# Side-chain changes in a nanobody against an anti-sigma factor antagonist

The target, an anti-sigma factor antagonist from Microbispora: MLALTPLGGDTTMPDQMDPTQRFAMSVRVQEDVVVASASGDLDYNHAAQFRERLTEARDALTPLALVLDLSAVTFCDSMGVGALAVLLNQSREHGVSLVLSALPTHLERVLTLTGLRPAFRVEPTVDDAVSAVRAHRSPPV

The starting binder, a nanobody (VHH) of 115 residues: QVQLQESGGGLVQPGGSLRLSCAASGSISSFWSMGWYRQPPGKQREWVATILIFGITVYADSVKGRFAISRDNAKNTVYLQMNDLKPEDTAVYYCNANKGEEQSWGQGTQVTVSS

Backbone model:
């Protein structure tokens, strides 16, 4: 288990940059694909929010695919990996493709060490991922 | 450093079942993942299944629906229940554990599916 949050933290930063990564995500629709972008720490504190927002978007919009832009994710722990695994299992269960894009080297390493890398479909960019899922839809011949 | 020992392999007919066990020399409750890999004759090792912290499981497409990974933290053991076995499941099966950056592998157990 990860350690609990440190005691006595300073809620106001001085003029210097805060080295602690924060988490943000956004969701948009591009060509019938839900594209979600995440930045910062995909970790114990944020993994549940990440998973829940993506599940909600998928269920509400019923897209062709869910594409995750992970280019700005700077840290991922076992809970972050767990969130990705839950999303993968849900994608397989509901038939909505899940594609990771712009996978940072450190996240690719974590997925490799846990054995999950081969289970994920990965494309270099969001545009590549969107094009790939639309091509796979096998447009009428 | 955790040592892993697989057991439960053997010869089985197509359609049969086996249960593999992977016993760890220490606690597995804090591992990020444990998993099973297999190496078919003359082929490279391939991933089979992973169980993550808190019990989330993921399977390779070739075994999904037929294999089930589980763990028992009290016994420091991970299992692979293999059902509806096919000749293409013939391989040496390896247990793997990941604790942060530390990886551990077992020595393997042979599974042979043949008439």
């Amino acid at each position: 288990m990860l350690a609990l949050t440190p005691l006595g933290g300073d809620t106001t930063m001085p003029d210097q940059m805060d080295p602690t990564q924060r988490f943000a995500m956004s969701v948009r629709v591009q060509e019938d694909v839900v594209v979600a972008s995440a930045s910062g720490d995909l970790d114990y504190n944020h993994a549940a929010q990440f998973r829940e927002r993506l599940t909600e978007a998928r269920d509400a919009l019923t897209p062709l695919a869910l594409v995750l832009d992970l280019s700005a994710v700077t840290f991922c722990d076992s809970m972050g990996v767990g969130a990705l695994a839950v999303l993968l299992n849900q994608s397989r269960e509901h038939g909505v493709s899940l594609v990771l894009s712009a996978l940072p080297t450190h996240l690719e390493r974590v997925l490799t060490l846990t054995g999950l890398r081969p289970a994920f479909r990965v494309e270099p960019t969001v545009d590549d991922a969107v094009s790939a899922v639309r091509a796979h839809r096998s447009p009428p011949v | 450093q955790v040592q892993l020992q697989e057991s439960g392999g053997g010869l089985v007919q197509p359609g049969g079942s086996l249960r593999l066990s992977c016993a760890a020399s220490g606690s597995i409750s804090s591992f990020w993942s444990m998993g099973w890999y297999r190496q078919p004759p003359g082929k490279q090792r391939e991933w089979v299944a992973t169980i993550l912290i808190f019990g989330i499981t993921v399977y390779a497409d070739s075994v999904k629906g037929r294999f089930a990974i589980s763990r028992d933290n009290a016994k420091n053991t991970v299992y692979l229940q293999m059902n509806d076995l096919k000749p293409e499941d013939t391989a040496v099966y390896y247990c793997n554990a990941n604790k942060g950056e530390e990886q551990s592998w077992g020595q393997g157990t042979q599974v042979t599916v043949s008439s």

All structures and outcomes were computed rather than measured, with effects on binding judged from the interfaces of predicted complexes. Residues are numbered sequentially along each chain, not by an antibody scheme.

## The site

The site comprised two largely helical stretches of the target, Asp77 to Arg92 and Arg109 to Ala119. From CDR1, the starting binder's Trp32 reached both, while Ser33 rested on target Thr114. In CDR2, Leu52, Phe54, Ile56 and Val58 covered a nonpolar surface that included target Met79, Val81, Val86 and Leu116. Framework Trp47 lay over target Gly115 and its neighbours, and Asn98 and Gln103 of CDR3 met target Leu113.

Among the polar contacts, binder Thr50 hydrogen-bonded to the backbone of target Thr114. Target Asn89 and Arg92 bonded to the CDR2 backbone, and Arg92 also formed a salt bridge with binder Asp61. Each candidate was built from and compared with the reference, the best design up to that point.

## Candidate 1: Trp32Phe and Tyr59Asp

Computationally, the binder carrying phenylalanine in place of Trp32 and aspartate in place of Tyr59 bound favorably compared with the starting design. Phe32 kept the contacts with target Asp77, Ser78 and Val110 and added Val81 and Thr114, suggesting that the smaller ring fitted better. Asp59 retained the backbone hydrogen bond to target Arg92, whose charge it may have complemented. Neither change was tested alone, and both entered the reference.

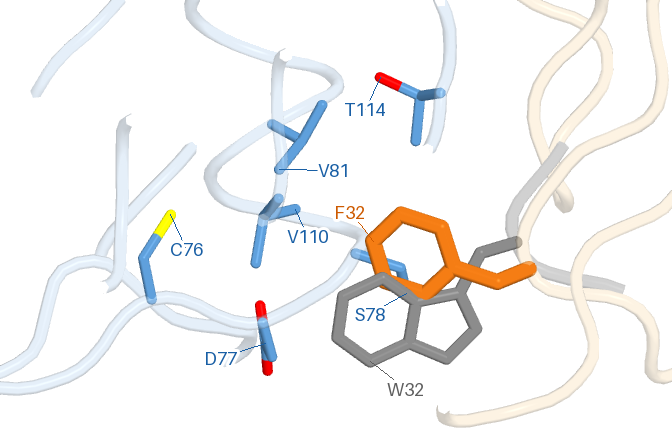
Phenylalanine in place of Trp32 near target Asp77, Ser78, Val81, Val110 and Thr114, with the old side chain gray, the new one orange and target residues blue. These views use one predicted model apiece and draw its polar contacts as dashes; the text follows the consensus of the predictions, so the two can differ.

## Candidate 2: Ile53Asn and Val58Thr

On this prediction, asparagine in place of Ile53 and threonine in place of Val58 would make binding much weaker. Position 53 only grazed target Ser78 with either residue. Val58 had rested against target Ala85 and Leu116, whereas threonine lost Ala85 and hydrogen-bonded to Asn89 and Arg92. The new bonds may not have repaid the cost of bringing a hydroxyl into nonpolar packing. The reference stood.

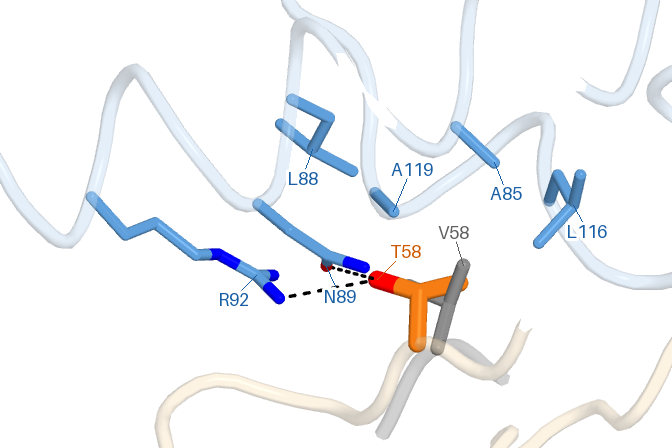
Threonine in place of Val58, with target Ala85, Asn89, Arg92 and Leu116.

## Candidate 3: Phe32His and Val58Gln

With histidine in place of Phe32 and glutamine in place of Val58, predicted binding weakened sharply, and both were dropped. The complex could not be modelled reliably, so the new contacts were unknown. Both changes put polar groups where hydrophobic side chains had met the target, a plausible cause.

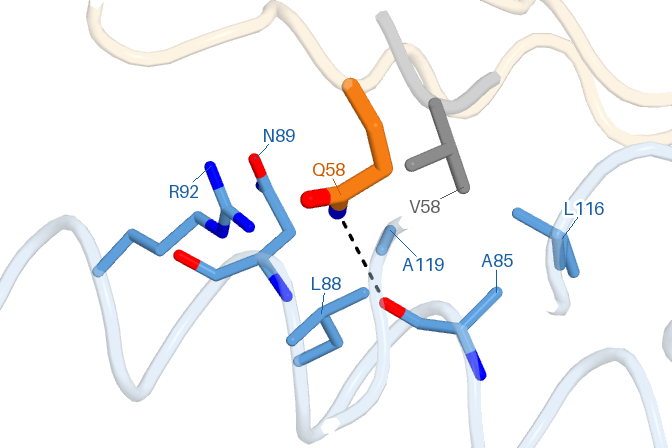
Glutamine in place of Val58, with target Ala85, Leu88 and Leu116.

## Candidate 4: Phe32Ser and Val58Tyr

This mutant carried serine in place of Phe32 and tyrosine in place of Val58; its predicted binding was greatly diminished. No dependable placement on the target emerged. Serine removed the ring that had spanned target Val81 and Val110, and tyrosine was probably too bulky beside Ala85 and Leu116. Neither was kept.

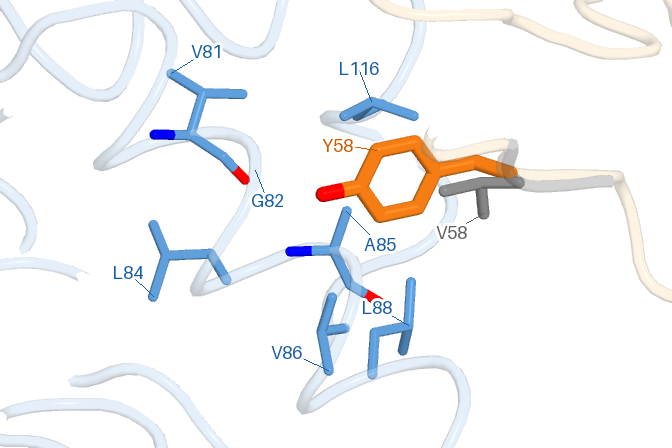
Tyrosine in place of Val58, laid onto the earlier design's pose near target Ala85 and Leu116.

## Candidate 5: Val58Ser and Asn98Thr

Computationally, the binder with serine in place of Val58 and threonine in place of Asn98 bound far less favorably than the reference, which was retained. Its position on the target was uncertain. Serine offered less nonpolar surface to target Ala85 and Leu116, and threonine may have disturbed the contact with target Leu113, where Asn98 had both packed and bonded to the backbone.

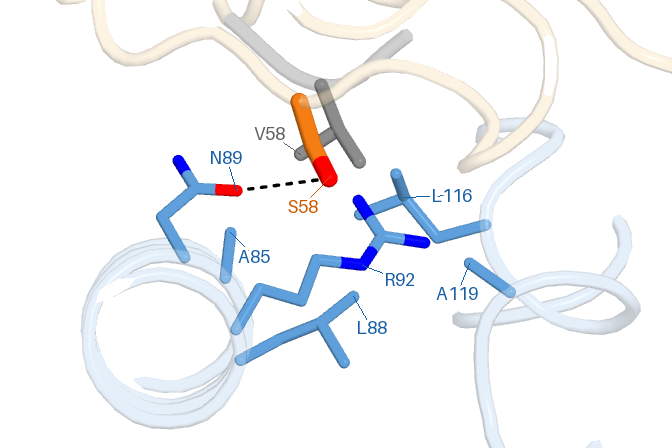
Serine in place of Val58, with target Ala85, Asn89 and Leu116.

## Candidate 6: Asn98Leu and Gln103Glu

Leucine in place of Asn98 and glutamate in place of Gln103 were predicted to make binding stronger. Leu98 gave up the hydrogen bond to the backbone of target Leu113 but still lay against that residue, while position 103 only brushed it before and after. Pairing two leucines may have been worth more than the lost bond, although the glutamate could also have contributed. This candidate became the reference.

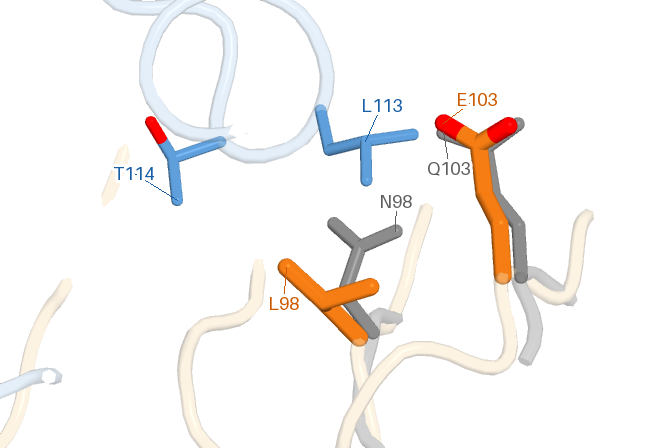
Leucine in place of Asn98 and glutamate in place of Gln103, with target Leu113 and Thr114.

## Candidate 7: Ser33Lys and Glu101Asp

With lysine in place of Ser33 and aspartate in place of Glu101, modelled binding weakened. Lysine met target Thr114 as serine had, but the shorter Asp101 lost glutamate's salt bridge to target Arg109. Binder Tyr37 also lost its hydrogen bond to the backbone of target Gly115. These losses probably outweighed a new contact between binder Leu52 and target Thr114, and the reference was unchanged.

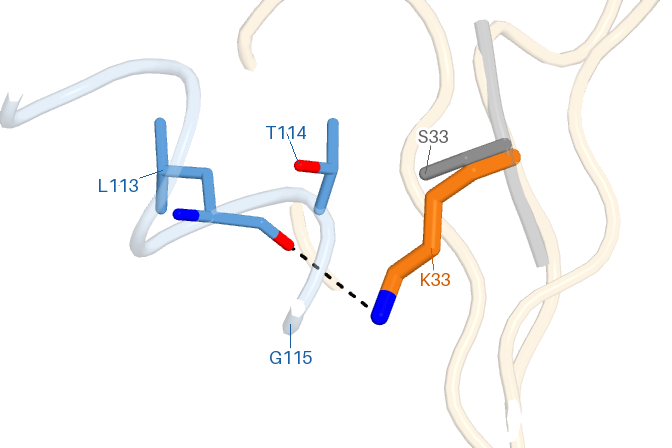
Lysine in place of Ser33, with target Leu113, Thr114 and Gly115.

## Candidate 8: Asp59Glu and Glu103Asp

This mutant had glutamate in place of Asp59 and aspartate in place of Glu103; predicted binding was preserved at about the same level. Both changes conserved charge. Position 59 still bonded to target Arg92 through its backbone, and position 103 lost only a marginal contact with target Leu113, which may explain the tolerance. Neither change was carried forward.

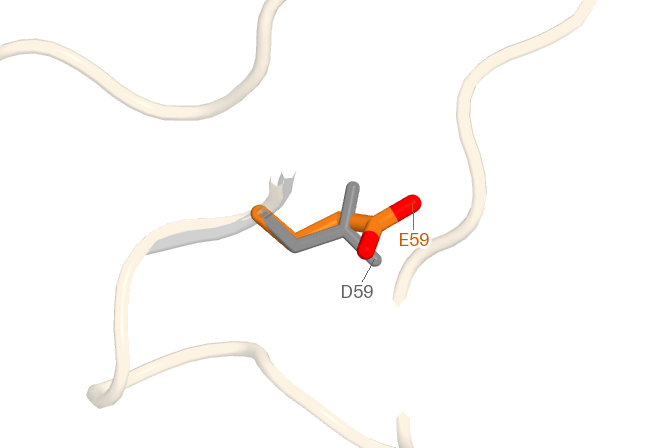
Glutamate in place of Asp59, with no target residue near enough to be drawn.

## Candidate 9: Ile53Arg and Asn96Lys

Computationally, the binder carrying arginine in place of Ile53 and lysine in place of Asn96 bound more favorably than the reference. Arg53, like isoleucine, scarcely reached target Ser78. Asn96 had only skimmed target Leu113, but the longer lysine hydrogen-bonded to its backbone. That bond may have helped, though the changes were not separated. Both entered the reference, despite lost contacts from binder Trp47 to target Pro118 and from binder Ile56 to target Gly82.

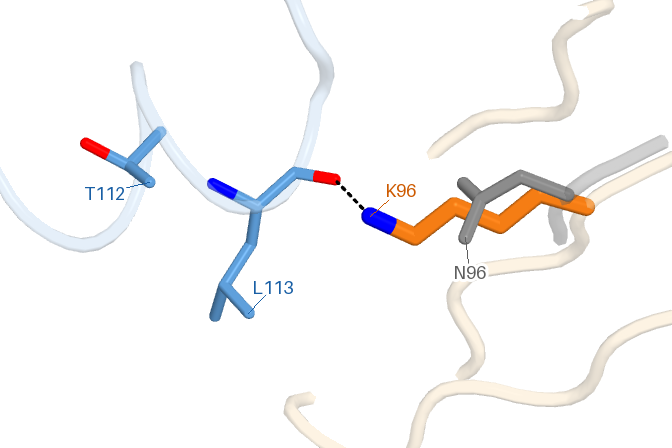
Lysine in place of Asn96, with target Thr112 and Leu113.

## Candidate 10: Phe32Lys and Arg53Ile

On this prediction, lysine in place of Phe32 and isoleucine in place of Arg53 would make binding weaker. The ring's broad contact shrank to a light touch on target Ser78, while position 53 remained peripheral. A flexible, charged chain was probably a poor cover for target Val81 and Val110. The candidate was set aside.

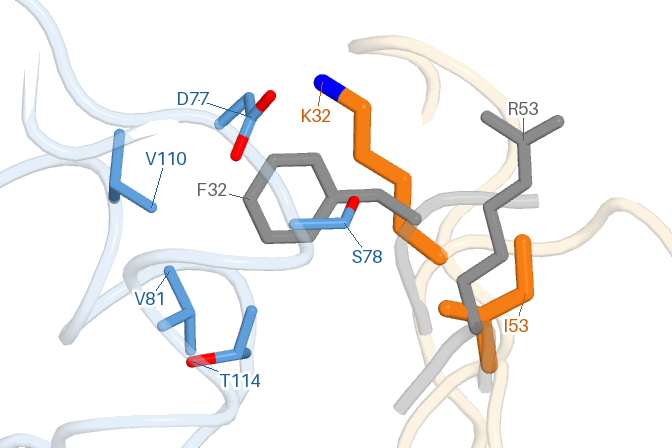
Lysine in place of Phe32 and isoleucine in place of Arg53, with target Ser78, Val81 and Val110.

## Candidate 11: Ser33Arg and Leu98Ile

With arginine in place of Ser33 and isoleucine in place of Leu98, expected binding fell steeply, and neither was kept. No trustworthy complex was obtained. Arginine may have crowded target Thr114, which serine had just reached, or isoleucine's branching may have spoiled the fit against target Leu113 and Thr114.

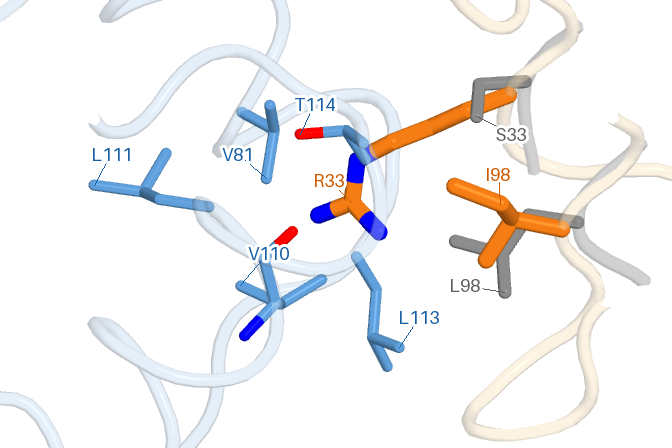
Isoleucine in place of Leu98 and arginine in place of Ser33, laid onto the earlier design's pose near target Leu113 and Thr114.

## Candidate 12: Thr50Ala and Arg53Lys

This mutant carried alanine in place of Thr50 and lysine in place of Arg53; predicted binding was diminished. Lacking a hydroxyl, Ala50 lost the hydrogen bond to the backbone of target Thr114, along with most of the contact with Leu116. Lys53 settled against target Ser78, apparently without compensating. The reference stood.

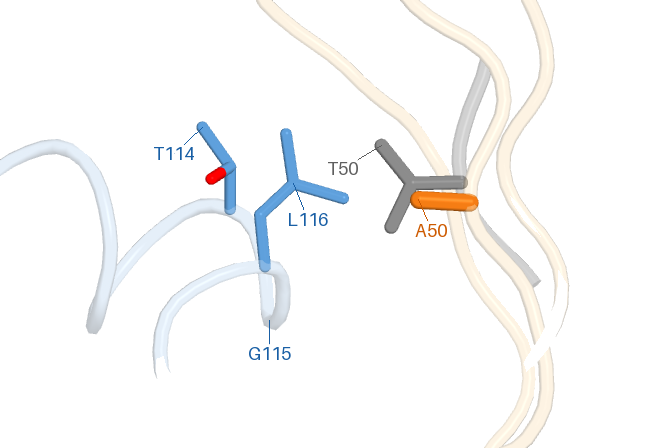
Alanine in place of Thr50, with target Thr114, Gly115 and Leu116.

## Candidate 13: Ser33His and Ile56Arg

Computationally, the binder with histidine in place of Ser33 and arginine in place of Ile56 compared very unfavorably with the reference and was discarded. The model was too uncertain to supply contacts. Possible causes were a charge where isoleucine had covered target Val86, and added bulk beside target Thr114.

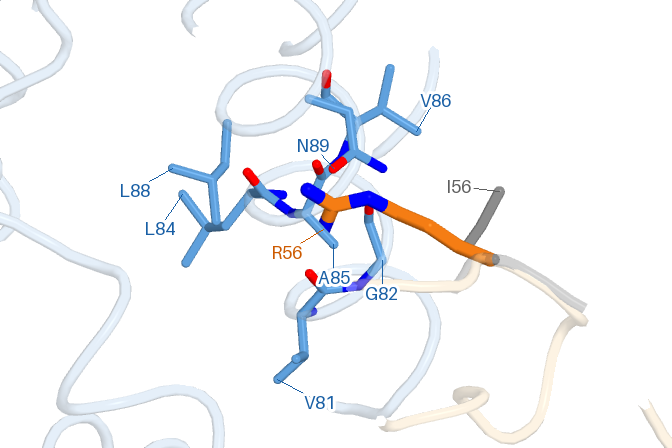
Arginine in place of Ile56, laid onto the earlier design's pose near target Gly82, Ala85 and Val86.

## Candidate 14: Leu98Trp and Glu103Met

Tryptophan in place of Leu98 and methionine in place of Glu103 were predicted to make binding much weaker. Trp98 kept leucine's contacts, reached target Gly115 and bonded to the backbone of target Thr112, while position 103 lost its hold on target Leu113. Farther away, binder Phe32 parted from target Asp77, Ser78 and Val81. The large ring may have shifted the whole binder, buying local contacts at the expense of distant ones. Neither change was kept.

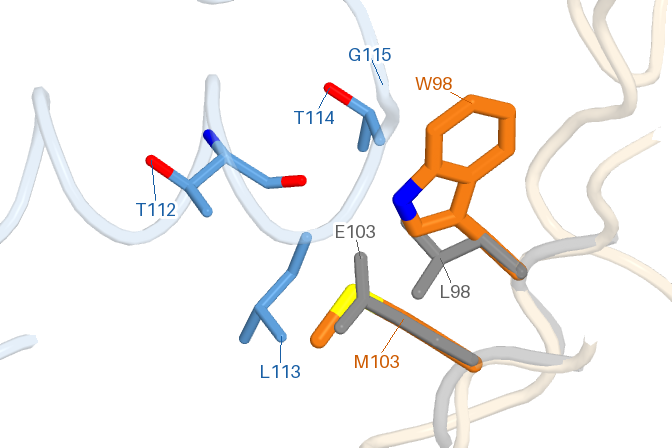
Tryptophan in place of Leu98 and methionine in place of Glu103 near target Thr112 to Gly115, with the old binder laid onto the new pose.

## Candidate 15: Leu52Thr and Arg53His

With threonine in place of Leu52 and histidine in place of Arg53, modelled binding weakened greatly. Position 52 moved from target Val81 to Leu116, and the faint contact at 53 moved from target Ser78 to Thr114. Binder Phe32 again lost target Asp77, Ser78 and Val81, suggesting that Leu52 had helped seat the binder on that side. The reference was retained.

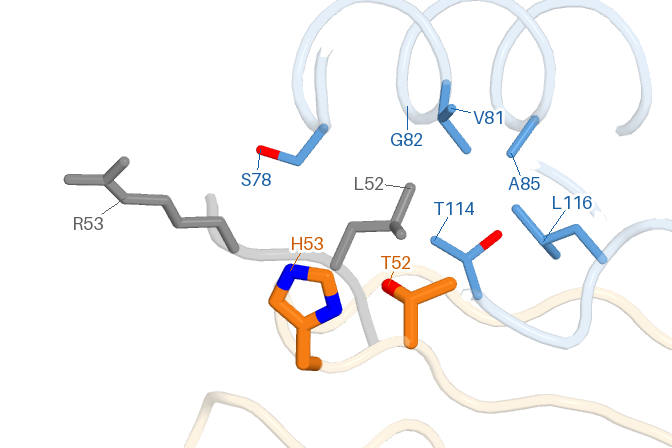
Threonine in place of Leu52 and histidine in place of Arg53, with target Ser78, Val81, Thr114 and Leu116.

## Candidate 16: Phe32Trp and Lys96Asn

This mutant restored tryptophan in place of Phe32 and asparagine in place of Lys96; computed binding was diminished. Trp32 lost target Val81 and Thr114, and Asn96 lacked the bond to the backbone of target Leu113. This supported the interpretations of candidates 1 and 9 without showing which position mattered more. Phe32 and Lys96 stayed.

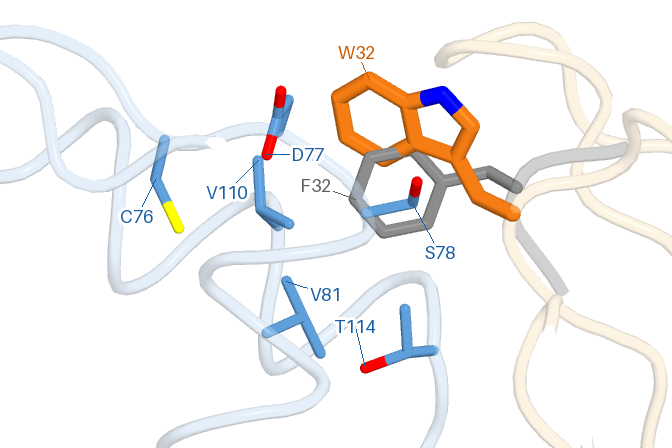
Tryptophan in place of Phe32, with target Asp77, Ser78, Val81, Val110 and Thr114.

## Candidate 17: Phe54Ile and Lys96Phe

Computationally, the binder carrying isoleucine in place of Phe54 and phenylalanine in place of Lys96 bound far less favorably than the reference. Ile54 still met target Met79. Phe96 leaned on target Thr114 but could not replace lysine's hydrogen bond to Leu113, and binder Tyr37 lost its bond to target Gly115. Losing these bonds to the target backbone may have been costly, as may losing the ring at 54. Both changes were dropped.

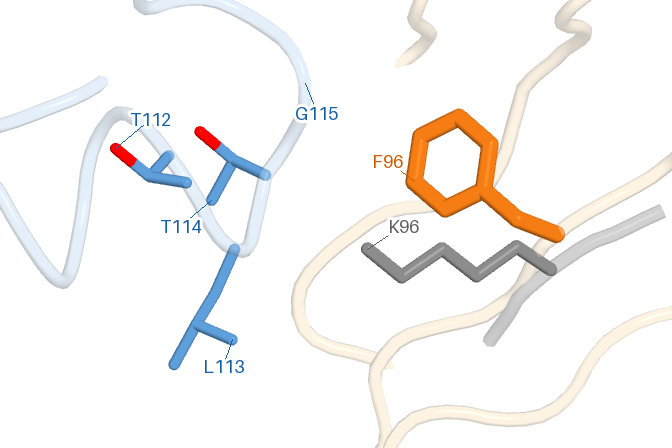
Phenylalanine in place of Lys96, with target Leu113, Thr114 and Gly115.

## Candidate 18: Ser33Thr and Phe54Trp

On this prediction, threonine in place of Ser33 and tryptophan in place of Phe54 would make binding weaker. Thr33 met target Thr114 more fully than serine had, and Trp54 stayed on target Met79, so the contacts did not explain the decline. The reference stood.

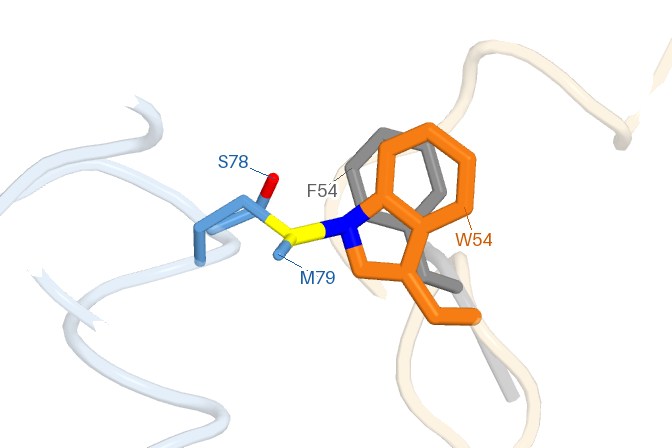
Tryptophan in place of Phe54, with target Ser78 and Met79.

## The final design

Candidate 9 was the best overall, with far better predicted binding than the start and a confidently modelled interface. It carried the new residues Phe32, Arg53, Asp59, Lys96, Leu98 and Glu103.

Its sequence: QVQLQESGGGLVQPGGSLRLSCAASGSISSFFSMGWYRQPPGKQREWVATILRFGITVDADSVKGRFAISRDNAKNTVYLQMNDLKPEDTAVYYCKALKGEEESWGQGTQVTVSS

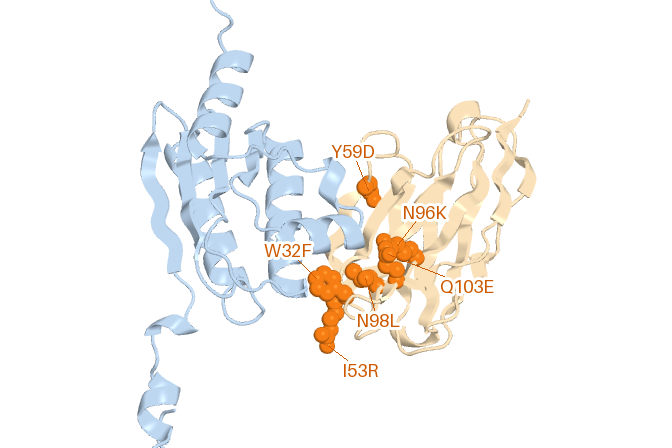
The final complex, with the target pale blue, the binder pale orange and side chains that differ from the start as orange spheres.

## What this target wanted from a binder

Because changes came in pairs, preferences at single positions remained inferences. The predictions favored well-fitted hydrophobic side chains on the binder: phenylalanine at 32 over target Val81 and Val110, leucine at 52 on Val81, phenylalanine at 54 on Met79, isoleucine at 56 on Val86, valine at 58 against Ala85 and Leu116, and leucine at 98 on Leu113.

They also favored hydrogen-bond donors that reached the target backbone from Leu113 to Gly115, supplied by binder Lys96, Thr50 and Tyr37, and an acid at 101 long enough to meet target Arg109. Binder Tyr37, Trp47, Thr57 and Asp61 made contacts but were never varied. Positions 59 and 103 tolerated either acid, and 53 stayed at the margin.

The predictions argued against polar or bulky replacements for binder Val58, polar residues at 32, 52 or 56, enlargement of Ser33, and removal of the bonds made by Thr50 and Lys96. Extra local contacts did not ensure better predicted binding, particularly when Phe32 lost part of its footing on the target.